Engineer: The target is an 8-oxo-dGTP diphosphatase from Alphaproteobacteria: MVNKKPIVYVSTCAIIDSNDKILITSRENRNDFSNCWEFPGGKIEENETPEECLIRELKEEINIDVSNKCIAPIGFSSHEYKNFHIVLMLYVTRKWEGKLQANERNNLKWVSYNELKKHKMPEANSNFFPIIFELI

The starting design is a 74-residue minibinder: MRPEIRIAMFAMLIKQLEFFLRNAGLSEEDYQAALAALRRANARGENPHQVFRPLRRFFLRNGRFPFFRRRRRR

Predicted structure:
Amino acid sequence: MVNKKPIVYVSTCAIIDSNDKILITSRENRNDFSNCWEFPGGKIEENETPEECLIRELKEEINIDVSNKCIAPIGFSSHEYKNFHIVLMLYVTRKWEGKLQANERNNLKWVSYNELKKHKMPEANSNFFPIIFELI
Amino acid sequence: MRPEIRIAMFAMLIKQLEFFLRNAGLSEEDYQAALAALRRANARGENPHQVFRPLRRFFLRNGRFPFFRRRRRR
Repeated sequence: MVNKKPIVYVSTCAIIDSNDKILITSRENRNDFSNCWEFPGGKIEENETPEECLIRELKEEINIDVSNKCIAPIGFSSHEYKNFHIVLMLYVTRKWEGKLQANERNNLKWVSYNELKKHKMPEANSNFFPIIFELI
Repeated sequence: MRPEIRIAMFAMLIKQLEFFLRNAGLSEEDYQAALAALRRANARGENPHQVFRPLRRFFLRNGRFPFFRRRRRR
């Protein structure tokens, strides 16, 4: 038996407000008590670009409309987990329309860069900290 | 970095380049030049993070993204 470890492609976003606070989210649908924070985003589907995925996920998860002219790719990360490899694309935006709020069972939190580093995050996400620091 | 992950990361960079061709005014000539450079870097086994950094500047300059921090404080 040969298990080929699948590659999962994910788009995420550093959403930065006018005070240089960064939005992070955690999911309430986990049954363990290990609260893990992440940048908003999700898995890229076969029929969409990474940017289309990001825009769709931001609308679905946090109720904002982001123009493709208001996002920019700032990095990517990869990490090997036991059962899959992840390739994670990071975008940045400082401009959106709509009232930012959770549409799913998740928590939203605005944090400074120093607070960001104190939160438990998947390694694929925390690899982005130096890149985000350069922007704030 | 494992070759399959390097190849996957370059494939995502190519998708980003295609996005800029379609949506951000990248000329066909610039697209083909950047695509050839990405394909060459991938064939040479280059680190995609090192290749991305100059492409990021290229994307930001040509994409006109004024919402980024306009100056850095020291």

How does it sit?

Analyst: It lies across a largely hydrophobic stretch of the target's strands. Binder M9 and L13 in helix 1 and P48, H49 and F52 in helix 3 gather around target F76, while the binder's tail reaches target I71 and V92. Every structure and binding outcome here is computed, and none is measured.

Engineer: Binder A8, in helix 1, rests against target Y9. Is the A8→D variant predicted to bind more strongly?

Analyst: No, it appears to bind more weakly, and it has no reliable pose. A carboxylate is probably costly to bury against this nonpolar surface. The starting design remains the current lead.

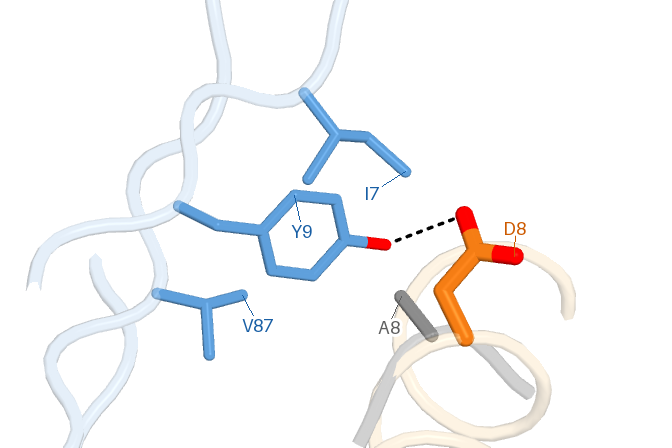
Binder A8→D beside target I7, Y9 and V87, with the old side chain gray, the new one orange and target residues blue. In every panel, a dashed line is a polar contact in that particular model; the text counts only contacts that most of the models share.

Engineer: In helix 1, E4 grazes target I7, and Q16 meets target P73 and M89. True or false: E4→W with Q16→L would cost some binding.

Analyst: True, binding is predicted to fall. The binder's placement becomes uncertain, so contacts cannot explain the loss, and neither replacement can be blamed alone.

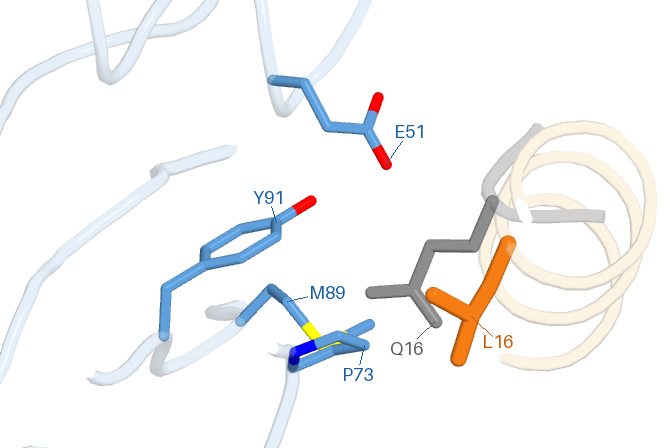
Binder Q16→L with target E51, P73, M89 and Y91.

Engineer: F59, in helix 3, has no lasting contact with the target. Suppose F59→Y were present. Would this become a poorer binder?

Analyst: No, it is predicted to be about as good as before. The tyrosine reaches target P73, but that contact seems to add little, and F59 stays.

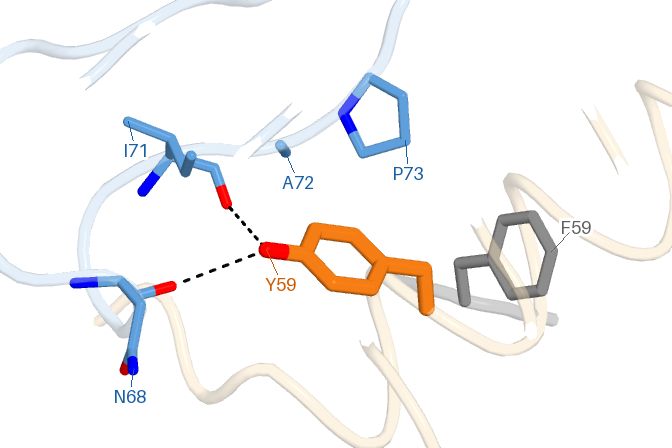
Binder F59→Y with target N68, I71, A72 and P73.

Engineer: Binder Q16 meets target P73 and M89, and F19, a turn further along, leans on target E51. Would Q16→M with F19→W strengthen the grip?

Analyst: Yes, it strengthens predicted binding, and this variant becomes the current lead. M16 lies against target P73 and G75, while W19 spans target E51, I71, A72 and P73. Binder M12 also picks up target V87. A flexible nonpolar chain and a broader ring plausibly cover this patch better, though their contributions cannot be separated.

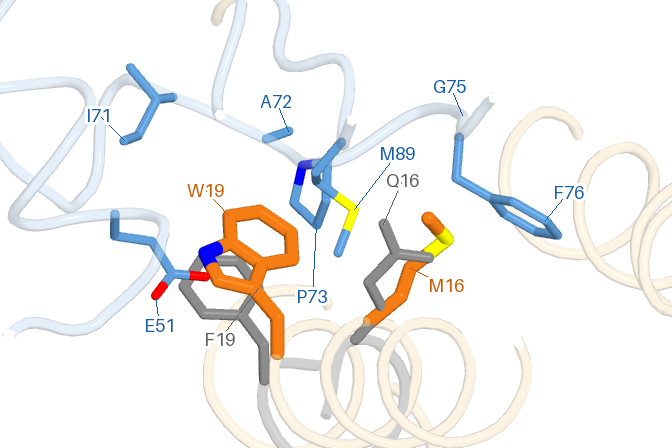
Binder Q16→M and F19→W near target E51, I71, P73 and G75, with the old binder laid onto the new pose.

Engineer: R70, in the tail, brushes target E134, L135 and I136. Is the R70→N variant predicted to bind more strongly?

Analyst: No, it appears comparable and is not kept. N70 only skims target L135, suggesting a peripheral position. Elsewhere, binder R2 meets target I7 and binder W19 hydrogen-bonds to the backbone of target I71, without evident benefit.

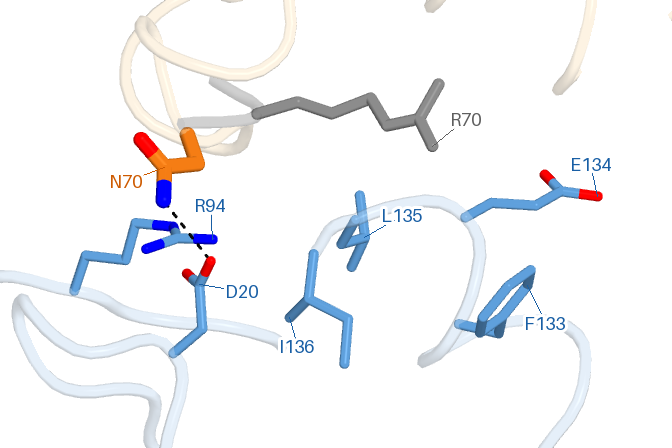
Binder R70→N with target E134, L135 and I136.

Engineer: Also in the tail, R72 just reaches target I136. True or false: R72→Q would cost some binding.

Analyst: False; predicted binding is retained. Q72 has no stable partner, and binder R56 gains a hydrogen bond to the backbone of target I74. This tail charge seems dispensable, but the current lead stands.

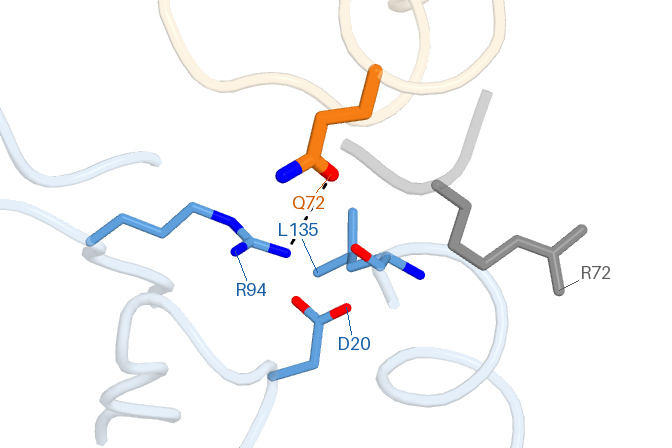
Binder R72→Q near target D20, R94 and L135, with the old binder laid onto the new pose.

Engineer: In the current lead, tail residue F67 rests on target K95. Suppose F67→P were present. Would binding suffer?

Analyst: No, it is expected to be about as good. Proline settles against target C70 and I71. Binder R57 gains a salt bridge to target E134, while binder F52 loses target G75. The aromatic ring seems unnecessary here, though with no gain, F67 stays.

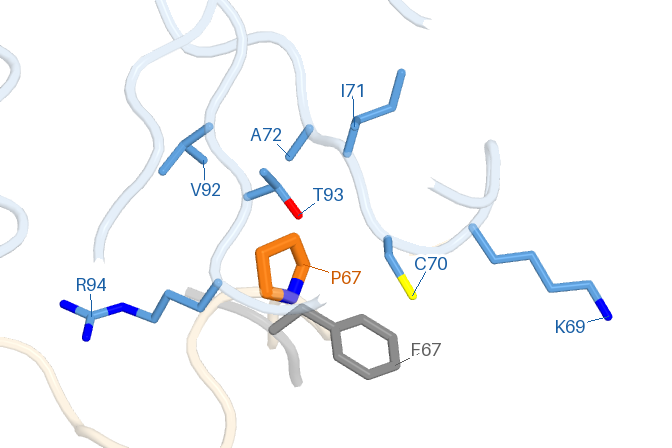
Binder F67→P with target C70, I71, V92 and R94.

Engineer: In helix 3, R56 contacts target I131 and forms a salt bridge with target E134, while L60 grazes target E134 and L135. Would R56→K with L60→I strengthen the grip?

Analyst: No, computed binding stays roughly where it was, and neither is kept. Lysine preserves the arginine's contacts, and I60 still only brushes target E134. Small contact gains and losses appear elsewhere. Conserving charge at one position and hydrophobicity at the other probably explains the similar result.

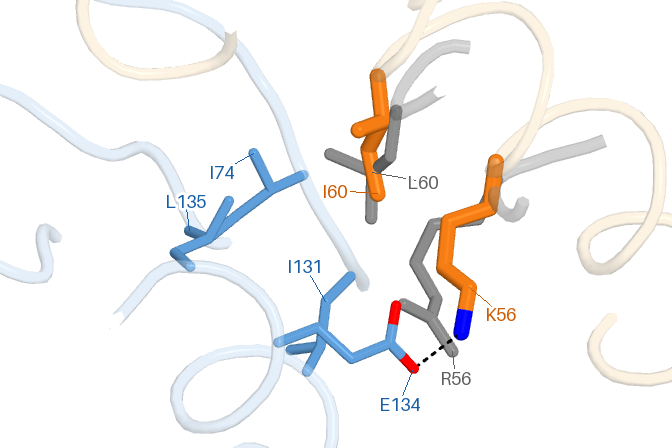
Binder R56→K and L60→I with target I74, I131, E134 and L135.

Engineer: L13, in helix 1, presses on target F76, and binder F67 on target K95. Is the variant with L13→E and F67→M predicted to bind more strongly?

Analyst: No, it appears to bind more weakly. E13 still meets target F76, M67 touches target C70, and binder F52 loses target G75. Since position 67 tolerates proline, a charge against the target's aromatic ring is the likelier cause, but this pair does not isolate it.

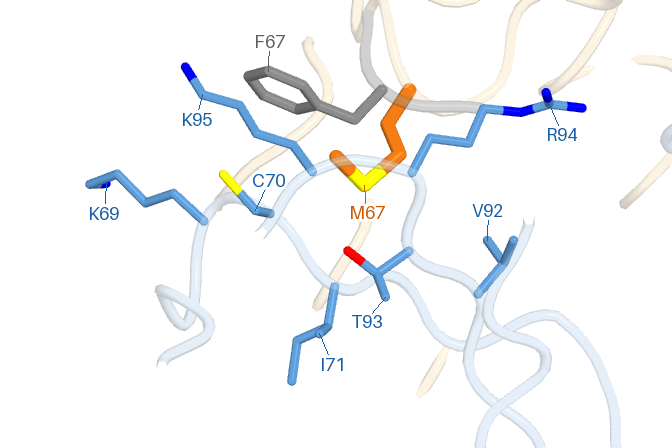
Binder F67→M with target C70, I71, V92 and K95.

Engineer: In helix 1, I5 sits against target I7 and H85, and M16 against target P73 and G75. True or false: I5→Y with M16→P would cost some binding.

Analyst: True, and the predicted loss is large. No dependable pose emerges. Proline lacks the backbone hydrogen that a helix uses for bonding and may distort helix 1, while tyrosine may crowd the isoleucine's site. Either or both could be responsible.

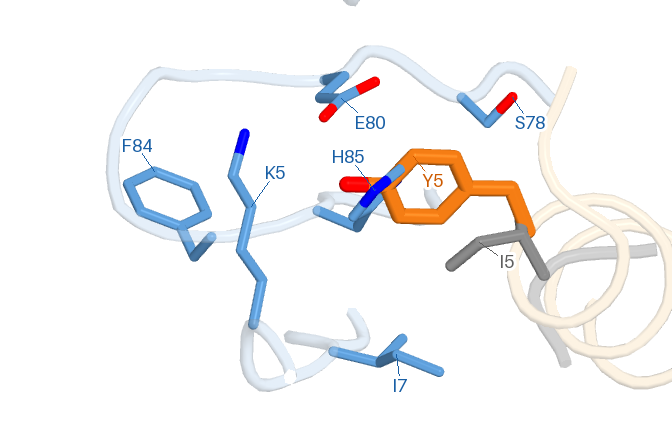
Binder I5→Y near target I7, S78 and H85, with the variant laid onto the earlier design's pose.

Engineer: Back at binder F67, which touches target K95, suppose F67→I were present. Would this become a poorer binder?

Analyst: No, it is modelled as about equal, and the current lead is unchanged. I67 contacts target I71 and V92, and its backbone hydrogen-bonds to target R94, while binder M12 loses target V87. The tail seems to adapt to different side chains without much net effect.

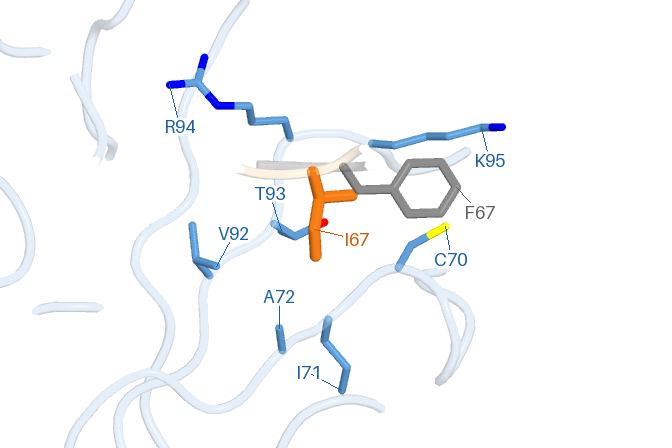
Binder F67→I with target I71, V92, R94 and K95.

Engineer: Binder M12 lies on target V87 and M89, and its neighbour L13 on target F76. Would M12→K with L13→I strengthen the grip?

Analyst: No, it weakens the predicted grip. K12 meets target Y9 instead, I13 has no lasting contact, and binder M16 loses target G75. Lysine's charge may suit the nonpolar patch poorly, and isoleucine, branching nearer the backbone, may not fit as leucine does. Their shares of the loss are unknown.

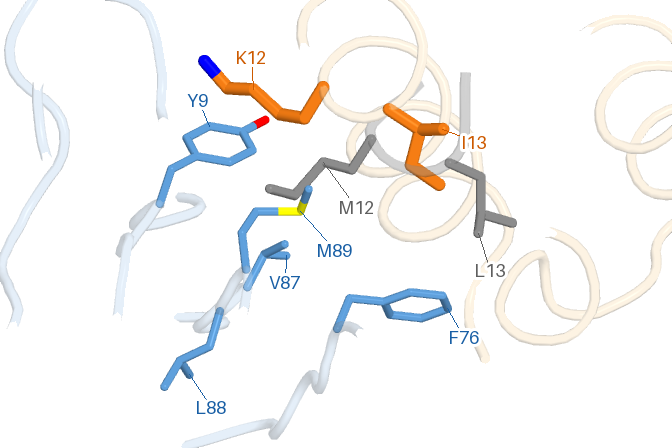
Binder M12→K and L13→I with target Y9, F76, V87 and M89.

Engineer: Take binder M12 alone, still on target V87 and M89. Is the M12→F variant predicted to bind more strongly?

Analyst: Yes, it appears to, and it becomes the current lead. F12 contacts target P73, G75, F76, M89 and Y91. Its flat ring probably fills the space over the glycine, which has no side chain, while meeting the nearby aromatics. Binder M16 gives up target G75, and binder W19 gains a hydrogen bond to the backbone of target I71.

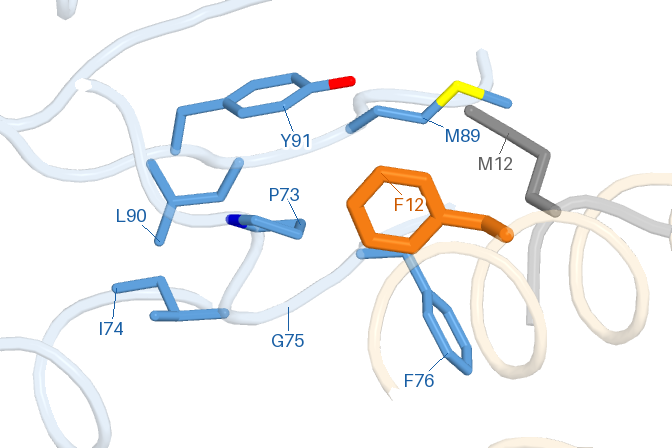
Binder M12→F with target P73, G75, F76, M89 and Y91.

Engineer: F20, in helix 1, now only grazes target P73. True or false: F20→H would cost some binding.

Analyst: False; it gains predicted binding and joins the current lead. H20 itself has no persistent target contact. Binder L60 gains target I74 and I131, but binder W19 stops packing against target I71, binder F52 loses target I74, and binder R56 loses its salt bridge to target E134. The helices may settle differently, though the contacts do not clearly explain the gain.

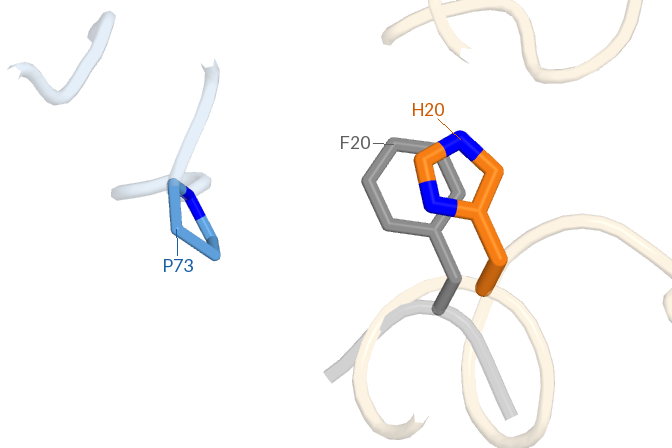
Binder F20→H with target P73.

Engineer: P48, in helix 3, sits against target F76. Suppose P48→D were present. Would this become a poorer binder?

Analyst: Yes, a far poorer one in the predictions. D48 hydrogen-bonds to target S78, including its backbone. Target F76 loses binder positions 13, 48 and 49 and meets binder I5 and A8 instead, while binder M9 leaves target S78. The binder apparently slips, and the new hydrogen bonds seem a poor trade for the original packing.

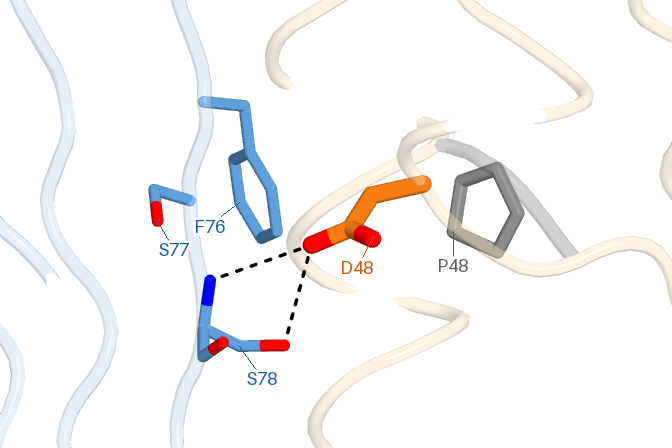
Binder P48→D near target F76, S77 and S78, with the old binder laid onto the new pose.

Engineer: Binder F67 now rests on target C70. Would F67→P strengthen the grip of the current lead?

Analyst: No, modelled binding stays roughly where it was, so F67 remains. P67 merely brushes target K95, again suggesting that this side chain contributes little.

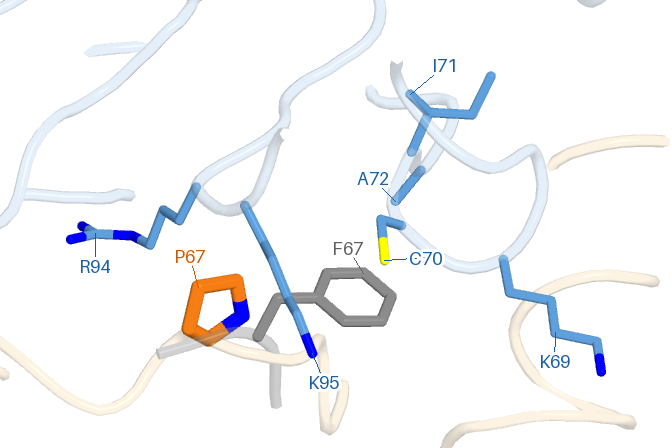
Binder F67→P with target C70, I71, R94 and K95.

Engineer: H49, in helix 3, touches target F76. Is the H49→F variant predicted to bind more strongly?

Analyst: No, it appears to bind far more weakly. F49 finds no stable partner. As with P48→D, binder L13 leaves target F76, binder I5 and A8 move onto it, and binder M9 loses target S78. Binder R56 regains its salt bridge to target E134, to little avail. Histidine's smaller, polar ring may support an alignment that phenylalanine cannot.

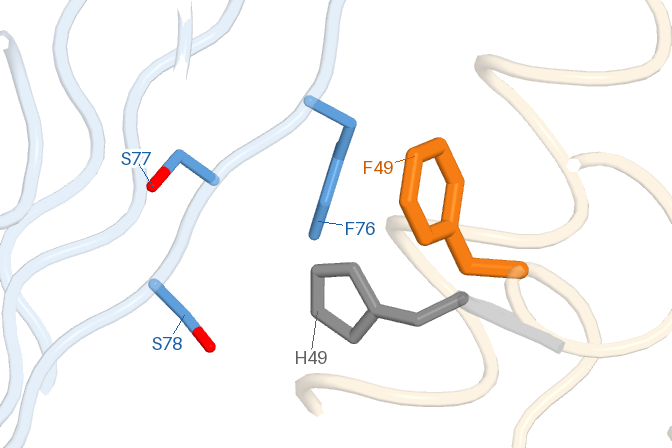
Binder H49→F with target F76, S77 and S78.

Engineer: Which design comes out best overall?

Analyst: The one carrying M12→F, Q16→M, F19→W and F20→H. Its interface is confidently modelled, and it is predicted to bind far better than the start: MRPEIRIAMFAFLIKMLEWHLRNAGLSEEDYQAALAALRRANARGENPHQVFRPLRRFFLRNGRFPFFRRRRRR

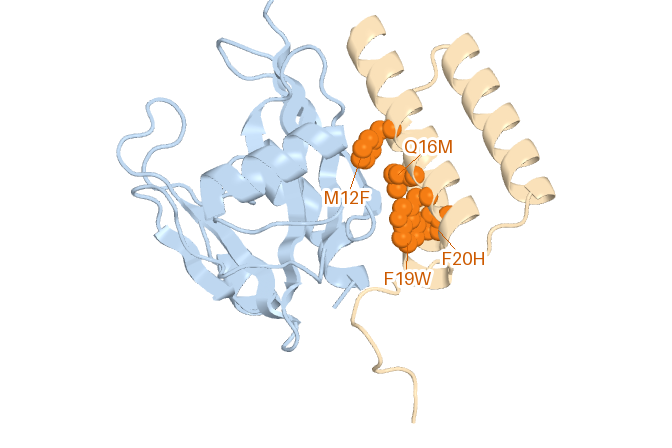
The final complex, with the target pale blue, the binder pale orange and side chains that differ from the start as orange spheres.

Engineer: What does this target want from a binder?

Analyst: The predictions favor nonpolar cover over target P73 through F76 and nearby M89. On the binder, that means an aromatic ring at 12, with methionine at 16 and tryptophan at 19 supported as a pair. They favor keeping binder M9, L13, P48, H49 and F52 around target F76, with binder I5 against target I7 and H85. Histidine is preferred to phenylalanine at binder position 20, perhaps indirectly, while tail positions 67, 70 and 72 tolerate the replacements tried.

They disfavor aspartate at binder positions 8 and 48 and phenylalanine at 49. On the less certain evidence of paired replacements, they also argue against charge at 12 or 13 and proline within helix 1. Added hydrogen bonds or hydrophobicity are not expected to help when they disturb the fit around target F76.